Client: The target is a virulence factor domain-containing protein from Alphaproteobacteria: MSDMTIIYWRDIPAQVRVGRGRRAARAVLPERFEQAIDRVAMRIGATDGDAYMAEWRDETVSCEGAPQQAADEKAAALDAAYDKERLKALIDNDGREPAAKG

The starting antibody Fv, numbered sequentially along each chain, is: VH: QVQLVQSGAEVKKPGASVKVSCKASGYDFTTAIIHWVRQAPGQGLEWMGWIYPGSGDANYAQKVQGRVTMTADTSTSTAYMDLRSLRSDDTAVYYCARFLYTQGQFVWGQGTTVTVSS VL: DIVMTQTPLSLSVTPGQPASISCKSSQSLLYGGRNRFFYWYLQKPGQPPQLLIYEASLLFSGVPDRFSGSGSGTDFTLKISRVEAEDVGIYYCMQFMRYPYTFGQGTKVEIK

Where do they meet?

Consultant: VH covers a helical face bearing target E34, D38 and M42, with CDR-H3 reaching toward target W56. VL CDR-L1 meets target M53, A54, W56 and D58, while CDR-L2 and the nearby framework meet a basic patch of target R17, R22, R23 and R26. Every structure here is predicted, and every binding outcome is computed from those structures rather than measured.

Client: What happens with VH R98→T and VL M97→N?

Consultant: VH R98 forms salt bridges with target E34 and D38, and VL M97 grazes target D50 and M53. Predicted affinity falls sharply against the start, which remains the working design. No reliable pose emerges. Removing a positive charge from the acidic helix is a plausible cause, though neither substitution is isolated.

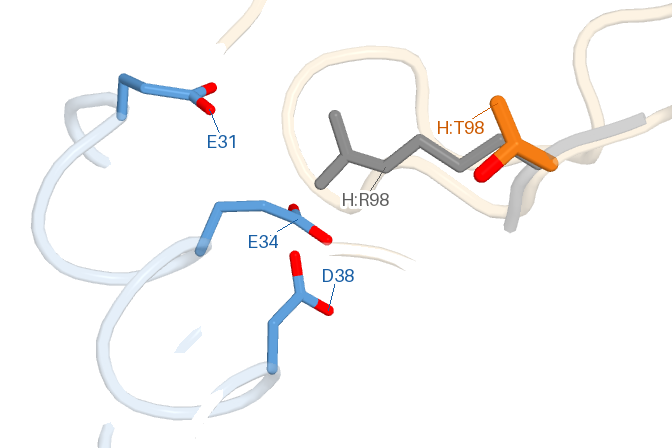
VH R98→T near target E31, E34 and D38, with the old side chain gray, the new one orange and target residues blue. Dashes in these pictures mark polar contacts in a single prediction; some don't hold up in repeat predictions, and the text doesn't count them.

Client: And VH L100→S with VL R36→Y?

Consultant: VH L100 rests against target E34, while VL R36 lies on target W56 and pairs with D58. The calculation strongly disfavors this variant and cannot place it reliably. Serine offers less packing surface and tyrosine cannot form the salt bridge, so either may contribute.

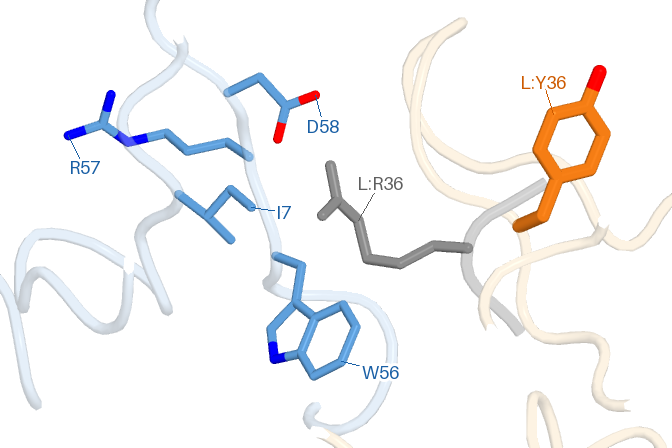
VL R36→Y near target W56, R57 and D58.

Client: What about VL R36→I with VL L59→Q?

Consultant: VL R36 holds target W56 and D58; VL L59 lies against target R22 and R23, sharing a backbone hydrogen bond with R22. The predicted effect is strongly negative, with no dependable pose. Losing the VL R36 charge is again a suspect, alongside altered packing at the basic patch.

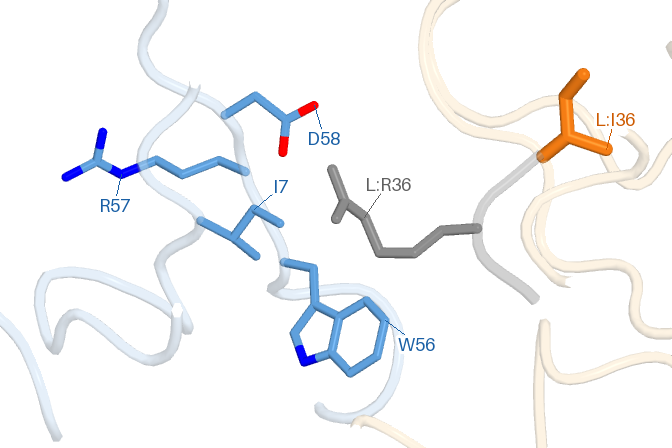
VL R36→I near target W56, R57 and D58.

Client: How do VH T31→R and VL Y39→L fare?

Consultant: VH T31 skims target Q35, D38 and R39, and VL Y39 has no consistent contact. Predicted affinity is essentially unchanged, so the start is kept. The new arginine packs against target R39, where repulsion may cancel the added contact. CDR-H3 also loses contacts with target F33 and R26.

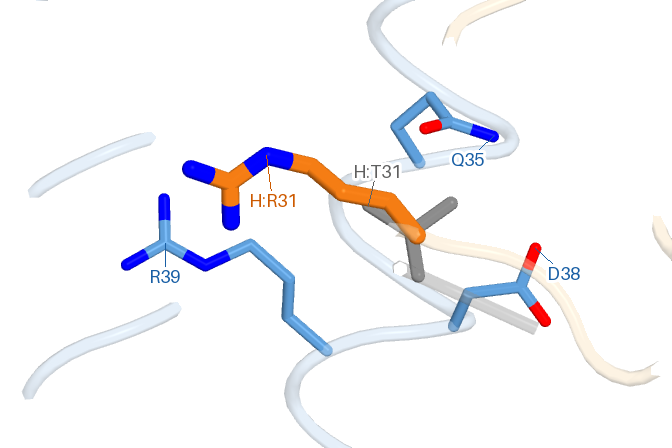
VH T31→R near target Q35, D38 and R39.

Client: Suppose VH Y52→R and Y101→F come with VL R34→Y and R36→K?

Consultant: VH Y52 touches target M42. VH Y101 sits among target W9, E34, I37, D38 and W56, its backbone bonding to E34. Both VL arginines pair with target D58. The combination is computed to be highly unfavorable, leaving no trustworthy pose. Disturbing both salt bridges may matter, but the substitutions cannot be separated.

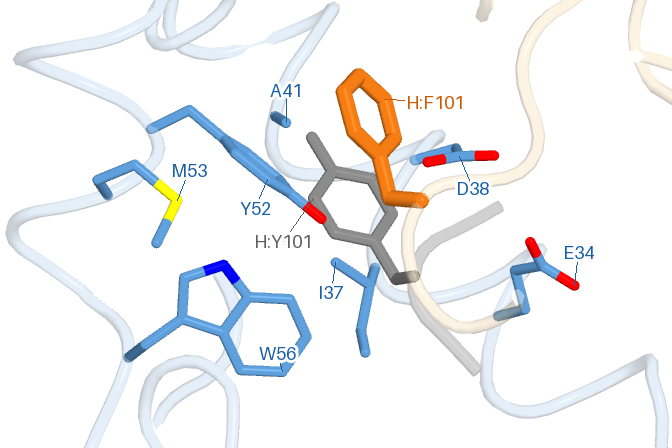
VH Y101→F near target E34, I37, D38 and W56.

Client: And VH Y27→H with VH Y101→I?

Consultant: VH Y27 only brushes target E31, whereas VH Y101 lies between the acidic helix and target W56. Predicted affinity rises, and this becomes the working design. VH I101 packs against target W9, A14 and W56, with its backbone now bonded to Q15. VH F99 gains target M53, VH W50 loses target M42, and VH H27 grazes target Q35. The smaller hydrophobic residue may let CDR-H3 seat better, though histidine could contribute.

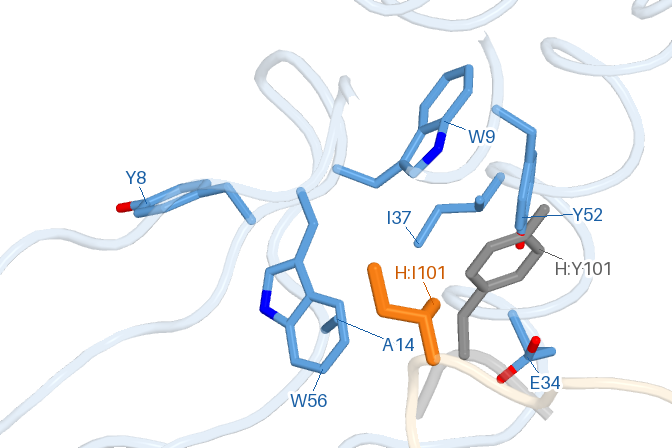
VH Y101→I near target W9, A14 and W56.

Client: What do VL R34→K and VL F96→I do?

Consultant: VL R34 pairs with target D58, and VL F96 leans on target M53. The variant is disfavored by the calculation. Both contacts survive, but VH F99 loses target W56, and VH I101 loses target W9 and A14. These conservative substitutions may unsettle CDR-H3 indirectly.

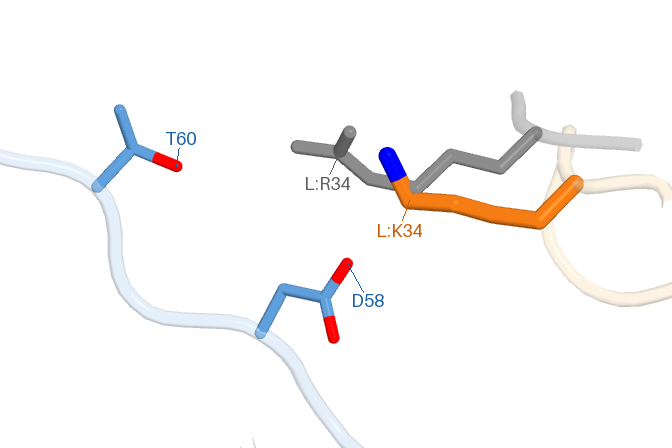
VL R34→K near target D58 and T60.

Client: How about VH T30→S and F99→R with VL L58→M and L59→W?

Consultant: VH T30 has no stable contact, VH F99 covers target M53 and W56, and both VL leucines meet target R22, with L59 also reaching R23. Predicted affinity falls steeply, and the pose is uncertain. A charge on the hydrophobic patch, or a bulky tryptophan against the loop, could be responsible.

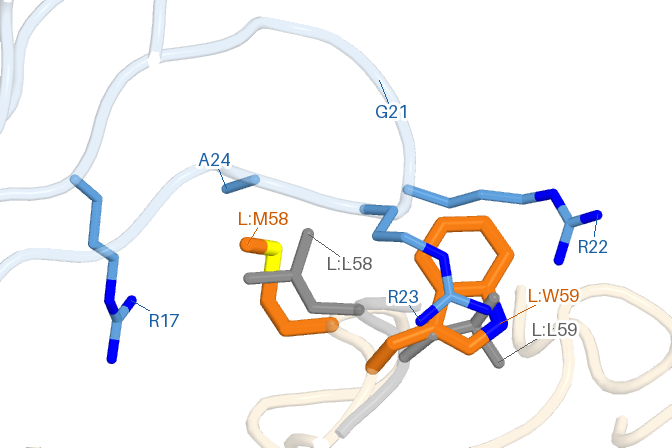
VL L58→M and L59→W near target G21, R22 and R23.

Client: What comes of VL S57→Y with VL M97→L?

Consultant: VL S57 lightly touches target R22, as VL M97 does target D50. The predicted effect is neutral, and neither is kept. The tyrosine packs against target R22, the leucine stays marginal, and VH Y52 gains target T47. The extra contacts bring no evident benefit here.

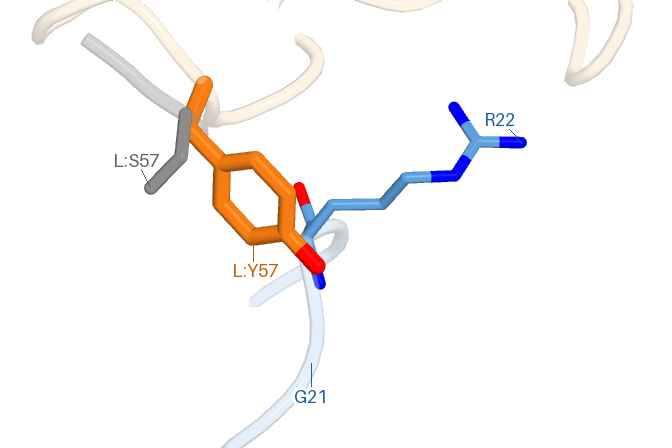
VL S57→Y near target G21 and R22.

Client: And VH Y52→L with VL Y31→A?

Consultant: VH Y52 covers target A41 and M42 and hydrogen-bonds to the A41 backbone; VL Y31 rests on target A54. This pair is computed to be unfavorable. The leucine keeps target M42 and the alanine meets target M53, but the pose shifts. VH R98 trades target D38 for E31, and VH F99 leaves target M53 and W56. The larger rings may help set the binder's orientation.

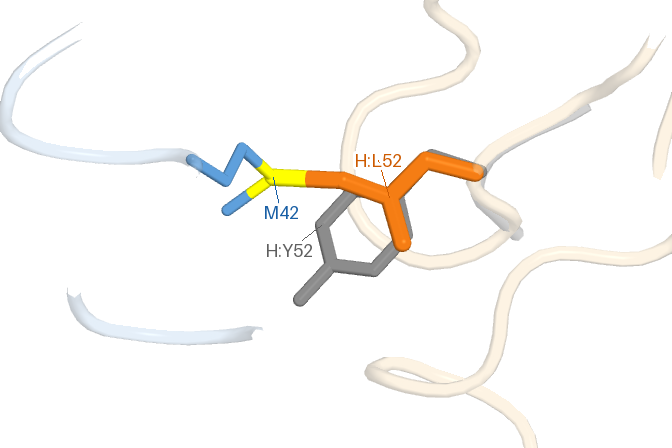
VH Y52→L near target M42.

Client: What about VH F99→Y with VH I101→P?

Consultant: VH F99 contacts target M53 and W56, and VH I101 contacts target W9, A14, Q15 and W56. Predicted affinity holds about level, so the working design stands. Proline keeps the backbone bond to target Q15 and packs against E34, I37 and W56, perhaps compensating for a tyrosine that only skims target Y52 and W56.

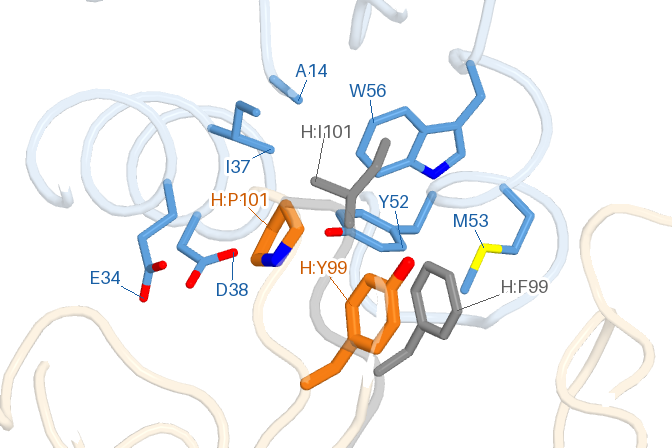
VH I101→P and F99→Y near target E34, I37, Y52 and W56.

Client: Suppose VH I101→T joins VL R36→G, F37→S and Y101→G?

Consultant: VH I101 and VL R36 both meet target W56, the arginine also pairing with D58. VL F37 lies on target M53, which VL Y101 grazes. The predicted effect is negative. In a shifted pose, the threonine meets target E34 and Y52, neither glycine holds a contact, and the serine scarcely reaches target M53. Stripping side chains from around this patch probably outweighs new VH hydrogen bonds to target Q35.

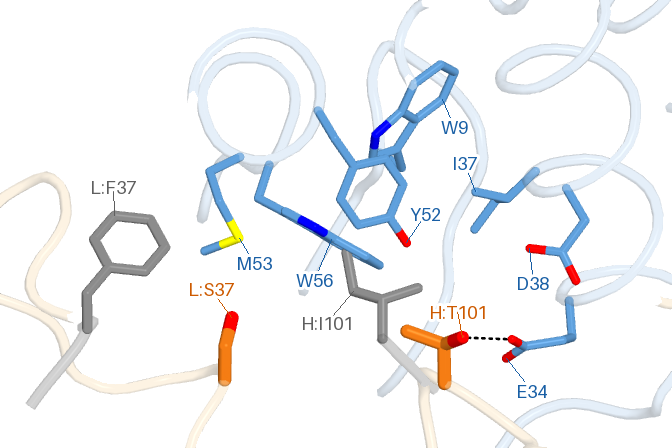
VH I101→T and VL F37→S near target E34, Y52, M53 and W56.

Client: How does VH F99→Y fare with VL R34→S?

Consultant: VH F99 sits on target M53 and W56, and VL R34 pairs with target D58. Predicted affinity falls. Tyrosine preserves the packing while serine loses contact, making the missing salt bridge the likelier cause.

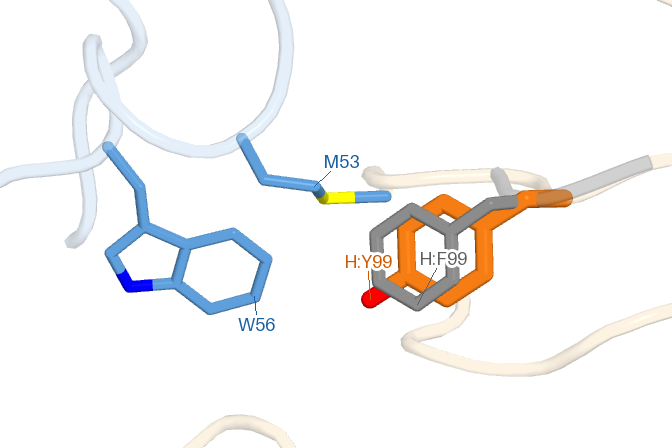
VH F99→Y near target M53 and W56.

Client: And VL G32→K with VL S57→Y?

Consultant: VL G32 has no persistent contact, and VL S57 just reaches target R22. The calculation favors this variant, which becomes the working design. The tyrosine lies against target G21 and R22, while the lysine brushes target A54 and W56. The same tyrosine gave no gain alongside VL M97→L, so the lysine or the pairing may matter, though such light contacts hardly explain it.

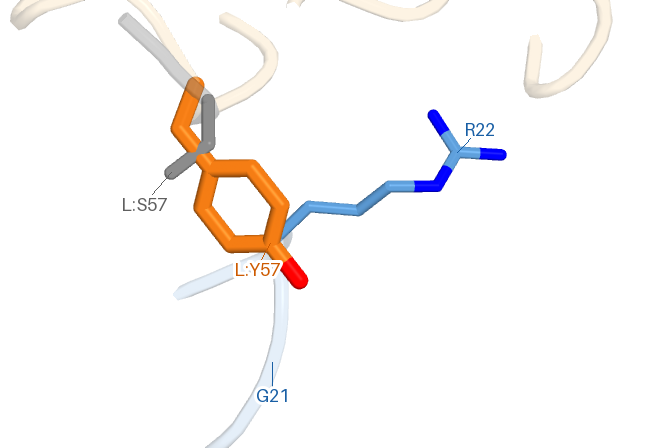
VL S57→Y near target G21 and R22.

Client: What about VH F99→Y and G104→S with VL Y31→H and Y99→T?

Consultant: VH F99 covers target M53 and W56, and VH G104 skims target Q15 and R26. VL Y31 now only grazes target M53 and A54, while VL Y99 rests on target D48 and G49. The predicted effect is positive, and all four are kept. VH S104 hydrogen-bonds to target Q15, VL T99 to target D50, and VL H31 and K32 to the target A54 backbone. The histidine also packs against target W56. VH Y99 merely brushes target E34, and VH I101 exchanges target W9 and A14 for I37. The new hydrogen bonds plausibly outweigh the lost packing, but no substitution earns sole credit.

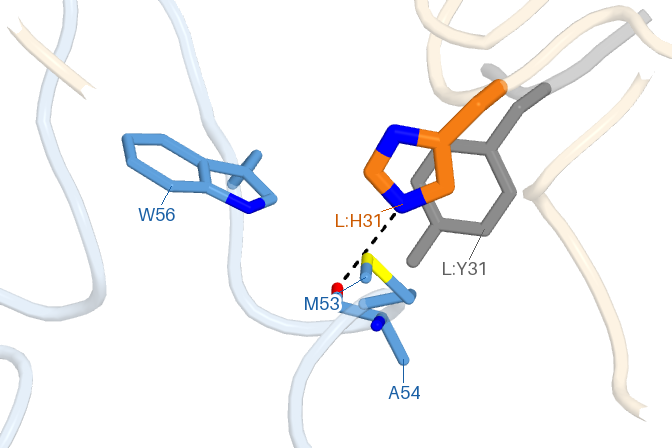
VL Y31→H near target M53, A54 and W56.

Client: Which design comes out best overall?

Consultant: That one, with predicted affinity far above the start. It carries VH Y27→H, F99→Y, Y101→I and G104→S, plus VL Y31→H, G32→K, S57→Y and Y99→T: VH: QVQLVQSGAEVKKPGASVKVSCKASGHDFTTAIIHWVRQAPGQGLEWMGWIYPGSGDANYAQKVQGRVTMTADTSTSTAYMDLRSLRSDDTAVYYCARYLITQSQFVWGQGTTVTVSS VL: DIVMTQTPLSLSVTPGQPASISCKSSQSLLHKGRNRFFYWYLQKPGQPPQLLIYEAYLLFSGVPDRFSGSGSGTDFTLKISRVEAEDVGIYYCMQFMRTPYTFGQGTKVEIK

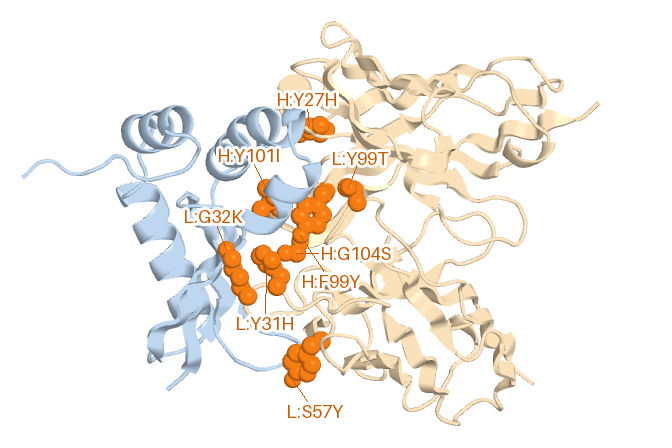
The whole final complex, with the target pale blue, the binder pale orange and side chains that differ from the start as orange spheres.

Client: So what does this target want from a binder?

Consultant: The predictions favor keeping arginines opposite its acidic residues: VH R98 at target D38, and VL R34 and R36 at target D58. Around target I37, M53 and W56, they favor a compact hydrophobic residue at VH 101 and aromatic VL F37 and F96, with VH Y52 on nearby target M42. Hydrogen-bonding side chains suit VH 104 and VL 31, 32 and 99. At the basic patch, the favored design uses acidic VL E55 and D65, with packing from VL Y57, L58 and L59.

Variants that replace those arginines, put a charge at VH 99 or strip packing from around target M53 and W56 are disfavored. Because substitutions always come in groups, each of these preferences remains an inference.